A nanobody against an antibiotic biosynthesis monooxygenase

The surface this nanobody covers on the antibiotic biosynthesis monooxygenase of an Anaerolineae bacterium runs from a helical stretch through a loop into a strand, mixing charged and nonpolar side chains. All structures and binding effects described here are computed, not measured.

Target: MIVIHVVVSIKPEYQAEFVSQEQKFMAAAQQMAGCRSFSLYKDVHQENTFAIYETWETSADFENYQQSDLFSQYRQSIGPMLMGEPTSNYYNAAPLTN

Starting binder: QVQLVESGGALVQPGGSLRLSCAASGFTGSILAVRWYRQAPGKEREWVAGMNIIFGKTSYEDSVKGRFTISRDDARNTVYLQMNSLKPEDTAVYYCNVQSWFDYWGQGTQVTVSS

Folding the sequences together gives this model.
């Protein structure tokens, strides 16, 4: 299982628009083959900071998502809202519990 | 600030070899892919080779497959393009591209293949 943890900083004037667009994007991404979960979190201590957690069944499923038009369009849409380069961490993991 | 600096472009004879380098600095995030593009005079910039960093998977444009090899040296934070069996059609400015969330481009290095 592939786990992705992304930390993003969003310009103050785009906070609400980012959340709205992210919710639409997450709904579409969850329809892609092998997407197990896709969630958005807010950092309660850092006013401009969000975390995105994704889990994908296989590395091939995640690679197909990375190369999709959906992801490309998302990057273009969200890009102007970012305060800087997002931090992405990638893991090959298995659940310890069900 | 991310900076990419290409080097290694030269004038070579047909059948010759060159190794291009792309030195990268200022990275603060995870890199997803590295690529080489080229632009011949009067033509659009075209993709030549790419590497998915997460999975290490390489790919090549058909006309360079078997002749060109993309590689990376993590210790030197450098991407390479080994070009063998060079042809006059390979004459172009070669650009390094690094993809994270944003796309970063170098300024290019000139390769000229002429007898």
């Amino acid at each position: 299982m592939i786990v992705i943890h992304v930390v993003v900083s969003i310009k103050p004037e785009y906070q609400a628009e980012f959340v709205s667009q992210e919710q639409k994007f997450m709904a579409a991404a969850q329809q892609m083959a092998g997407c197990r979960s896709f969630s958005l979190y807010k950092d309660v201590h850092q006013e401009n900071t969000f975390a995105i957690y994704e889990t994908w069944e296989t590395s091939a499923d995640f690679e197909n998502y990375q190369q999709s038009d959906l992801f490309s369009q998302y990057r273009q849409s969200i890009g102007p809202m970012l305060m800087g380069e997002p931090t992405s961490n990638y893991y090959n993991a298995a659940p310890l519990t069900n | 600030q991310v900076q990419l600096v290409e080097s290694g472009g030269a004038l070579v004879q047909p059948g010759g070899s060159l190794r291009l380098s792309c030195a990268a600095s200022g990275f603060t995030g995870s890199i997803l892919a590295v690529r080489w593009y080229r632009q011949a005079p009067g033509k659009e910039r075209e993709w030549v080779a790419g590497m998915n960093i997460i999975f290490g998977k390489t790919s090549y444009e058909d006309s360079v497959k078997g002749r060109f090899t993309i590689s990376r040296d993590d210790a030197r934070n450098t991407v390479y393009l080994q070009m063998n069996s060079l042809k006059p059609e390979d004459t172009a400015v070669y650009y390094c591209n690094v993809q994270s969330w944003f796309d970063y481009w170098g300024q290019g290095t000139q390769v000229t293949v002429s007898s």

Numbering is sequential along each chain and follows no antibody scheme. Initially, the binder's CDR1 meets target S88 and Y90 on the strand, CDR2 lies against the helix around target E63, and CDR3 reaches from target F71 to P86. Each candidate is made from the best design so far, called the parent, and every swap is in the binder.

The first candidate swaps K to R at position 57 in CDR2 and W to F at position 101 in CDR3. The lysine forms a salt bridge with target E63; the tryptophan rests against target F71, Y74, R75, I78, L82 and P86. The candidate is predicted to bind tighter and becomes the parent. The arginine keeps the bridge, packs against E63 and hydrogen-bonds to target S59, while the phenylalanine gives up only F71. Arginine's broader charged group or the smaller ring's fit could explain the gain.

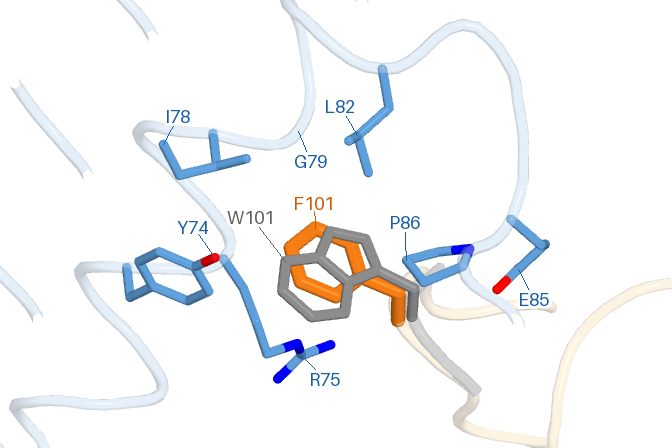
W to F at position 101 beside target Y74, R75, I78, L82 and P86, with the old side chain gray, the new one orange and target residues blue. Dashes in these pictures mark polar contacts in a single prediction; the description keeps to bonds found in a majority of the models.

Next, in CDR2, come I to Y at position 54, which touches target Y90, and F to R at position 55, which touches target I2, S59, F62 and E63. According to the prediction, this candidate binds worse than the parent. No reliable pose emerges, but added bulk and charge may suit this partly nonpolar patch poorly.

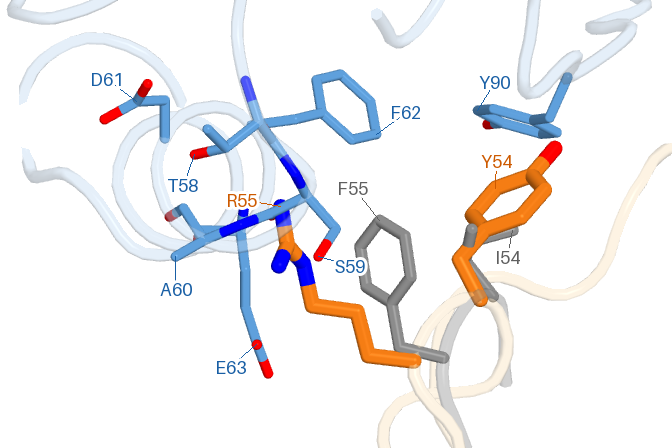
I to Y at 54 and F to R at 55, laid onto the parent's pose near target S59, F62, E63 and Y90.

Another candidate takes L to F at position 32 in CDR1, next to target Y90, and F to N at position 102 in CDR3, against target G79, L82 and E85. Of the two designs, the better predicted binder is the parent. The candidate's placement is uncertain; a small amide probably covers less of that surface than a ring.

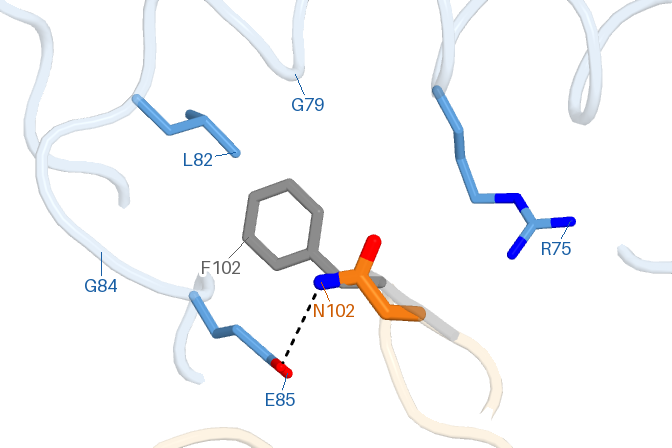
F to N at 102 near target G79, L82 and E85.

Three swaps follow: G to E at position 29, N to V at position 52 and F to Y at position 102. The glycine grazes target E85 and P86, the asparagine touches target E63 and hydrogen-bonds to Q66, and the ring lies on target G79, L82 and E85. This binder falls far short of the parent in the model and has no dependable pose. Repulsion from E85, a lost hydrogen bond or a crowded hydroxyl could each be responsible.

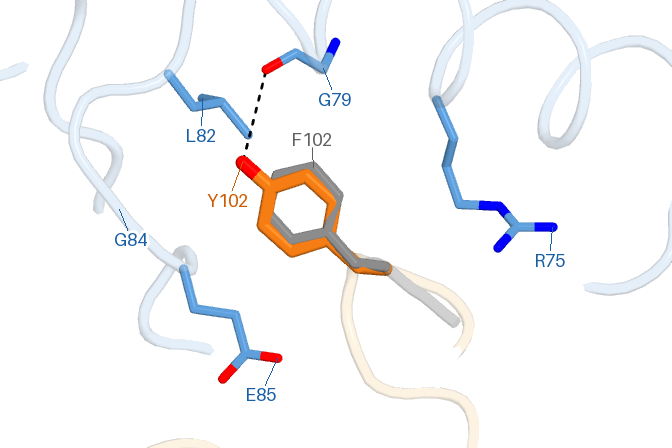
F to Y at 102 near target G79, L82 and E85.

The next candidate combines L to T at position 32, beside target Y90, with Q to M at position 99 in CDR3, against target R75. Predicted binding is essentially unaffected, and the parent stays. Threonine still reaches Y90 and methionine only brushes R75, so the interface appears to gain little.

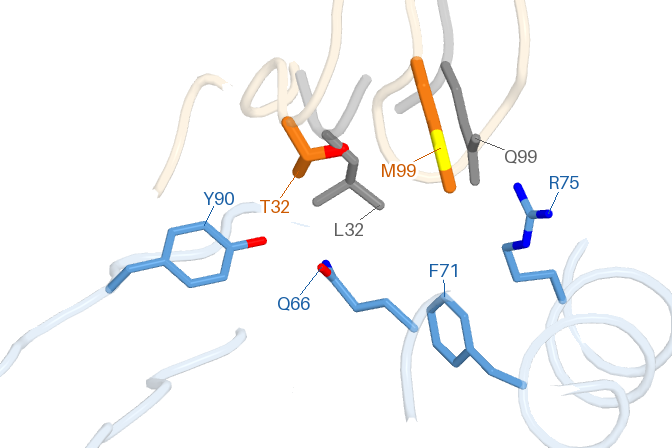
L to T at 32 and Q to M at 99, with target Q66, F71, R75 and Y90.

Q to M at position 99 returns, with L to V at position 32 and N to T at position 52. The outgoing residues touch target R75, Y90, and E63 with Q66, respectively. This candidate is predicted to bind tighter and becomes the parent. Valine meets target Q66, threonine hydrogen-bonds to E63, and methionine lies against R75 and target F71. Binder F101 also reaches F71, although binder F55 leaves target F62 and binder R35 nears the like charge of R75. Since methionine brought no evident gain before, the benefit probably depends on its new partners.

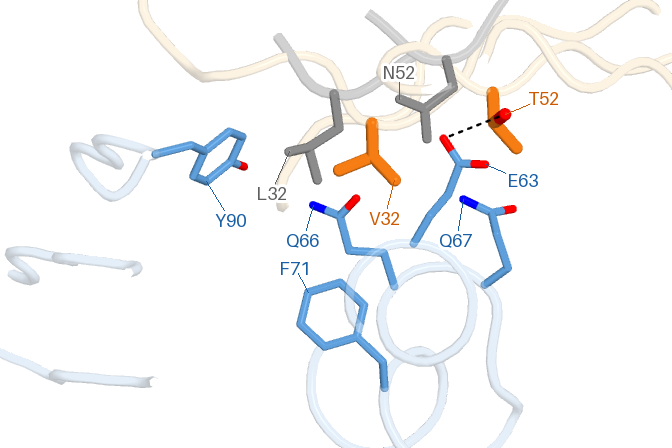
N to T at 52 and L to V at 32, with target E63, Q66 and Y90.

Now S to V at position 30 accompanies F to I at position 101. The serine hydrogen-bonds to the backbone of target S88 and touches Y90; the ring sits among target F71, Y74, R75, I78, L82 and P86. The prediction puts binding far below the parent's, with no trustworthy pose. Valine cannot make the hydroxyl's bond, and isoleucine may fill the ring's site poorly.

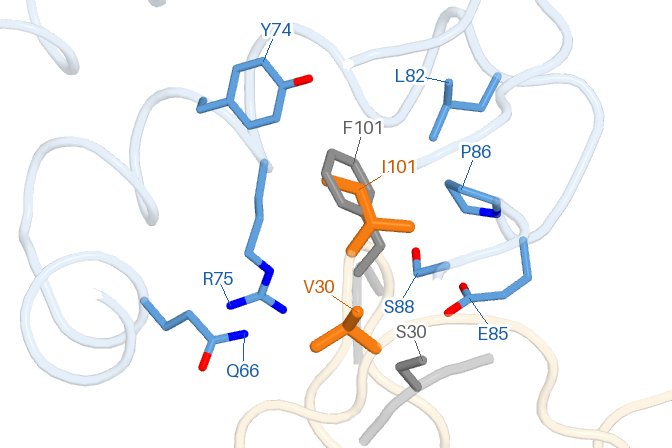
S to V at 30 and F to I at 101, with target Y74, L82, P86 and S88.

The following candidate has G to H at position 29, which skims target E85 and P86, and M to R at position 99, which rests on target F71 and R75. The parent is by far the better predicted binder. The candidate finds no clear pose, perhaps because arginine puts positive charge beside R75, or because position 29 has little room.

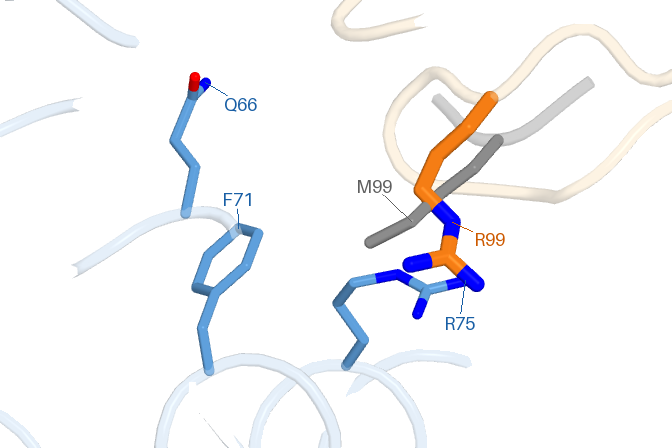
M to R at 99 near target F71 and R75.

Next are T to H at position 28, barely reaching target E85, and F to L at position 102, covering target G79, L82, G84 and E85. In the model, this binder underperforms the parent. Histidine makes no lasting contact, and leucine retains only E85, adding a backbone hydrogen bond there. The lost coverage suggests that nonpolar character alone cannot replace the ring.

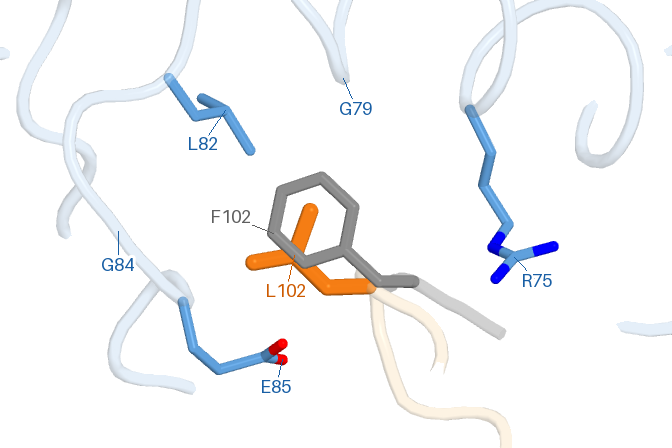
F to L at 102 near target G79, L82, G84 and E85.

F to Y at position 102, on that same patch, is then paired with D to N at position 103, whose aspartate forms a salt bridge with target R75. Binding is predicted to be strongly disfavoured, and the pose is unresolved. Asparagine lacks the charge for the bridge, but tyrosine has now featured in two large losses and may share the blame.

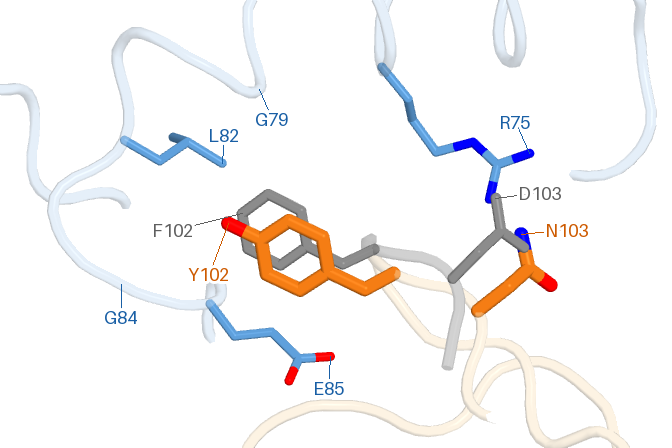
F to Y at 102 and D to N at 103, with target R75, L82 and E85.

Another candidate brings F to L at position 55, against target S59, A60 and E63, and S to A at position 100, which hydrogen-bonds to target E85. It is predicted to bind far tighter and becomes the parent. Leucine touches A60 and E63 and makes a backbone hydrogen bond to E63, while alanine only grazes E85 and target R75. The smaller leucine may let CDR2 settle against the helix, though alanine's share is unknown.

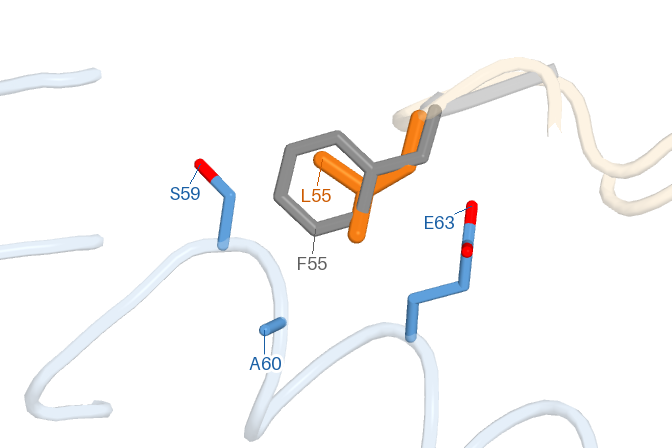
F to L at 55 beside target S59, A60 and E63.

I to W at position 54 comes with D to I at position 103. The outgoing isoleucine touches target F62 and Y90 and bonds through its backbone to E63; the aspartate pairs with target R75. According to the prediction, binding is much worse than the parent's. Tryptophan spreads to target I2 and S59, but the backbone bond and salt bridge vanish, while binder T52 loses target Q67 and binder M99 loses target F71. The wider contact apparently cannot repay these losses.

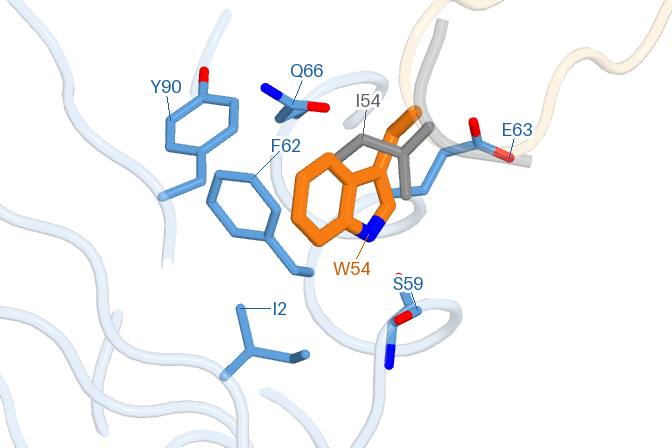
I to W at 54 among target I2, S59, F62, E63 and Y90.

The next pair is R to K at position 57, which bridges to target E63 and hydrogen-bonds to N64, and F to V at position 102, which spans target G79, L82, G84 and E85. The better predicted binder, by a wide margin, is the parent. Lysine hardly reaches its partners, and valine merely brushes target R75. Binder A100 gains a backbone bond to R75, but binder F101 loses its own to E85. Both loops seem to loosen.

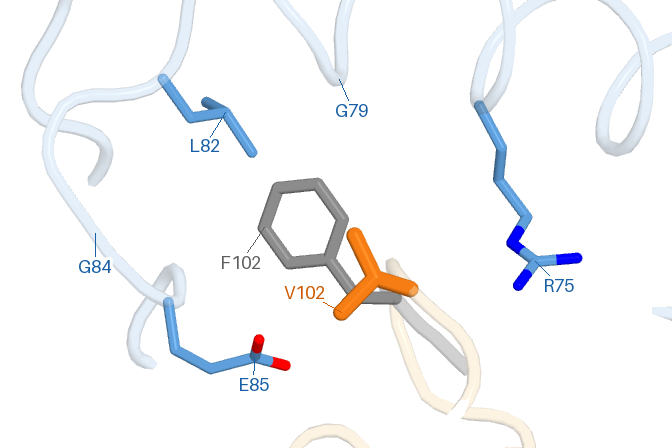
F to V at 102 near target R75, G79, L82 and E85.

T to N at position 52 and L to F at position 55 restore two starting residues. Both outgoing residues hydrogen-bond to target E63, with threonine also touching target Q67 and leucine target A60. This binder greatly underperforms the parent in the model. Asparagine still bonds to E63, but phenylalanine lacks the backbone bond and shifts toward target S59 and F62. Binder R57 gains a bond to S59, while binder S30, V32 and I54 each lose packing. The smaller pair probably seats the loops better.

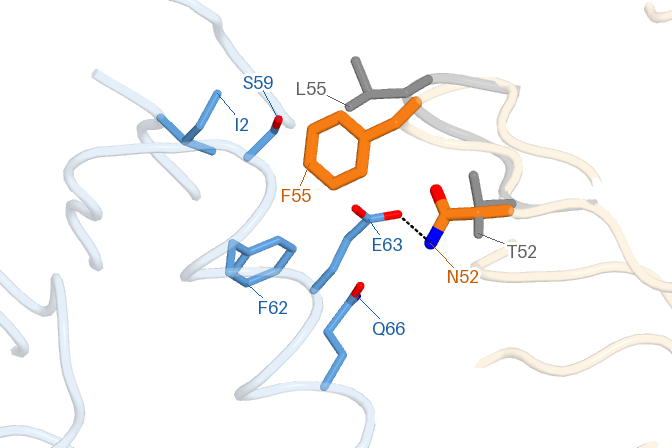
L to F at 55 and T to N at 52 near target S59, F62 and E63, with the parent laid onto the new pose.

G to Y at position 56, which grazes target E63, joins F to V at position 102, on the patch from target G79 to E85. Predicted binding is strongly disfavoured. Tyrosine adds no real contact, valine scarcely touches the target, and binder F101 again loses its backbone bond to E85. The repetition suggests that the ring at 102 helps position its neighbour.

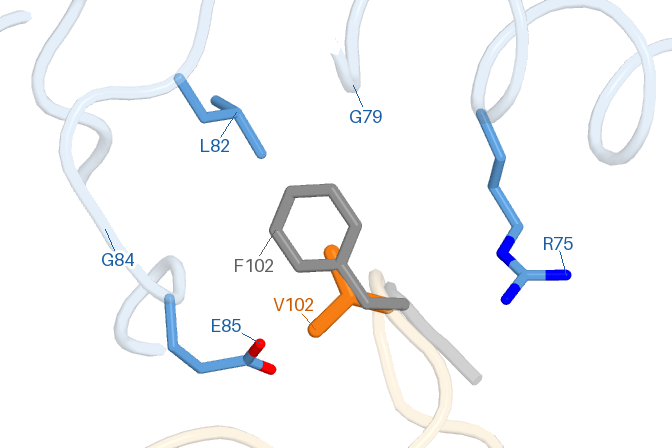
F to V at 102 beside target G79, L82, G84 and E85.

Within CDR2, a candidate combines T to G at position 52, I to T at position 53 and L to I at position 55. The outgoing threonine and leucine hydrogen-bond to target E63 and touch Q67 and A60 respectively; the outgoing isoleucine barely meets E63. The candidate is predicted to bind more weakly than the parent. The new residues at 53 and 55 make backbone bonds to E63, but glycine loses the threonine's bond, binder R57 loses its salt bridge and binder M99 leaves target F71. These losses probably outweigh the added contacts.

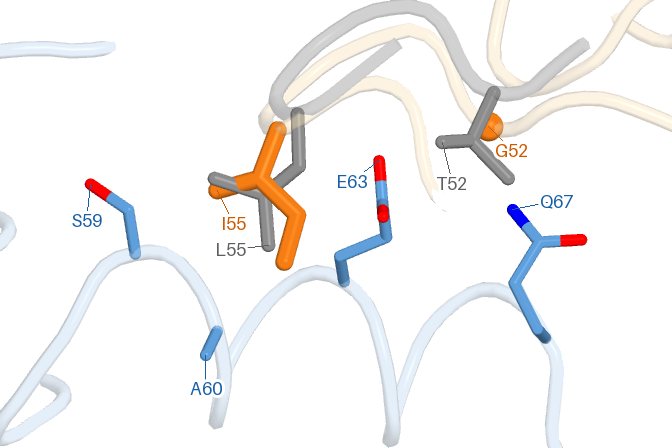
L to I at 55 and T to G at 52, with target S59, A60, E63 and Q67.

The best design overall carries V32, T52, L55, R57, M99, A100 and F101. It has a confidently modelled interface and is predicted to bind far better than the starting binder.

Final binder: QVQLVESGGALVQPGGSLRLSCAASGFTGSIVAVRWYRQAPGKEREWVAGMTIILGRTSYEDSVKGRFTISRDDARNTVYLQMNSLKPEDTAVYYCNVMAFFDYWGQGTQVTVSS

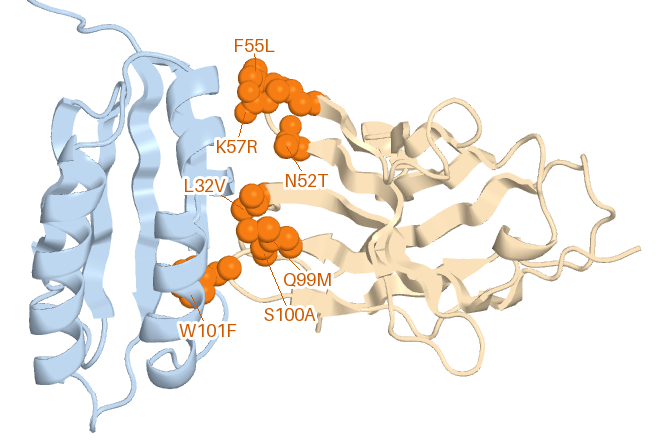
The whole final complex, with the target pale blue, the binder pale orange and side chains that differ from the start as orange spheres.

Because the swaps came in groups, each positional preference is an inference. Around target E63, the predictions favor a small hydrogen-bonding threonine at binder position 52, aliphatic isoleucine and leucine at 54 and 55 with their backbones in reach of the glutamate, and arginine at 57. In CDR1 they favor serine at 30, bonded to the backbone of target S88, and a compact valine at 32.

In CDR3, they favor methionine at 99 against target F71, phenylalanine at 101 among target Y74, I78, L82 and P86, and another phenylalanine at 102 across target G79 to E85. Aspartate at 103 pairs with target R75, and tyrosine at 104 hydrogen-bonds to target E85, while alanine suffices at 100. The changes to avoid, by these predictions, are large rings at 54 to 56, replacing the glycine at 29, positive charge at 99, losing the charge at 103, and giving up either CDR3 phenylalanine.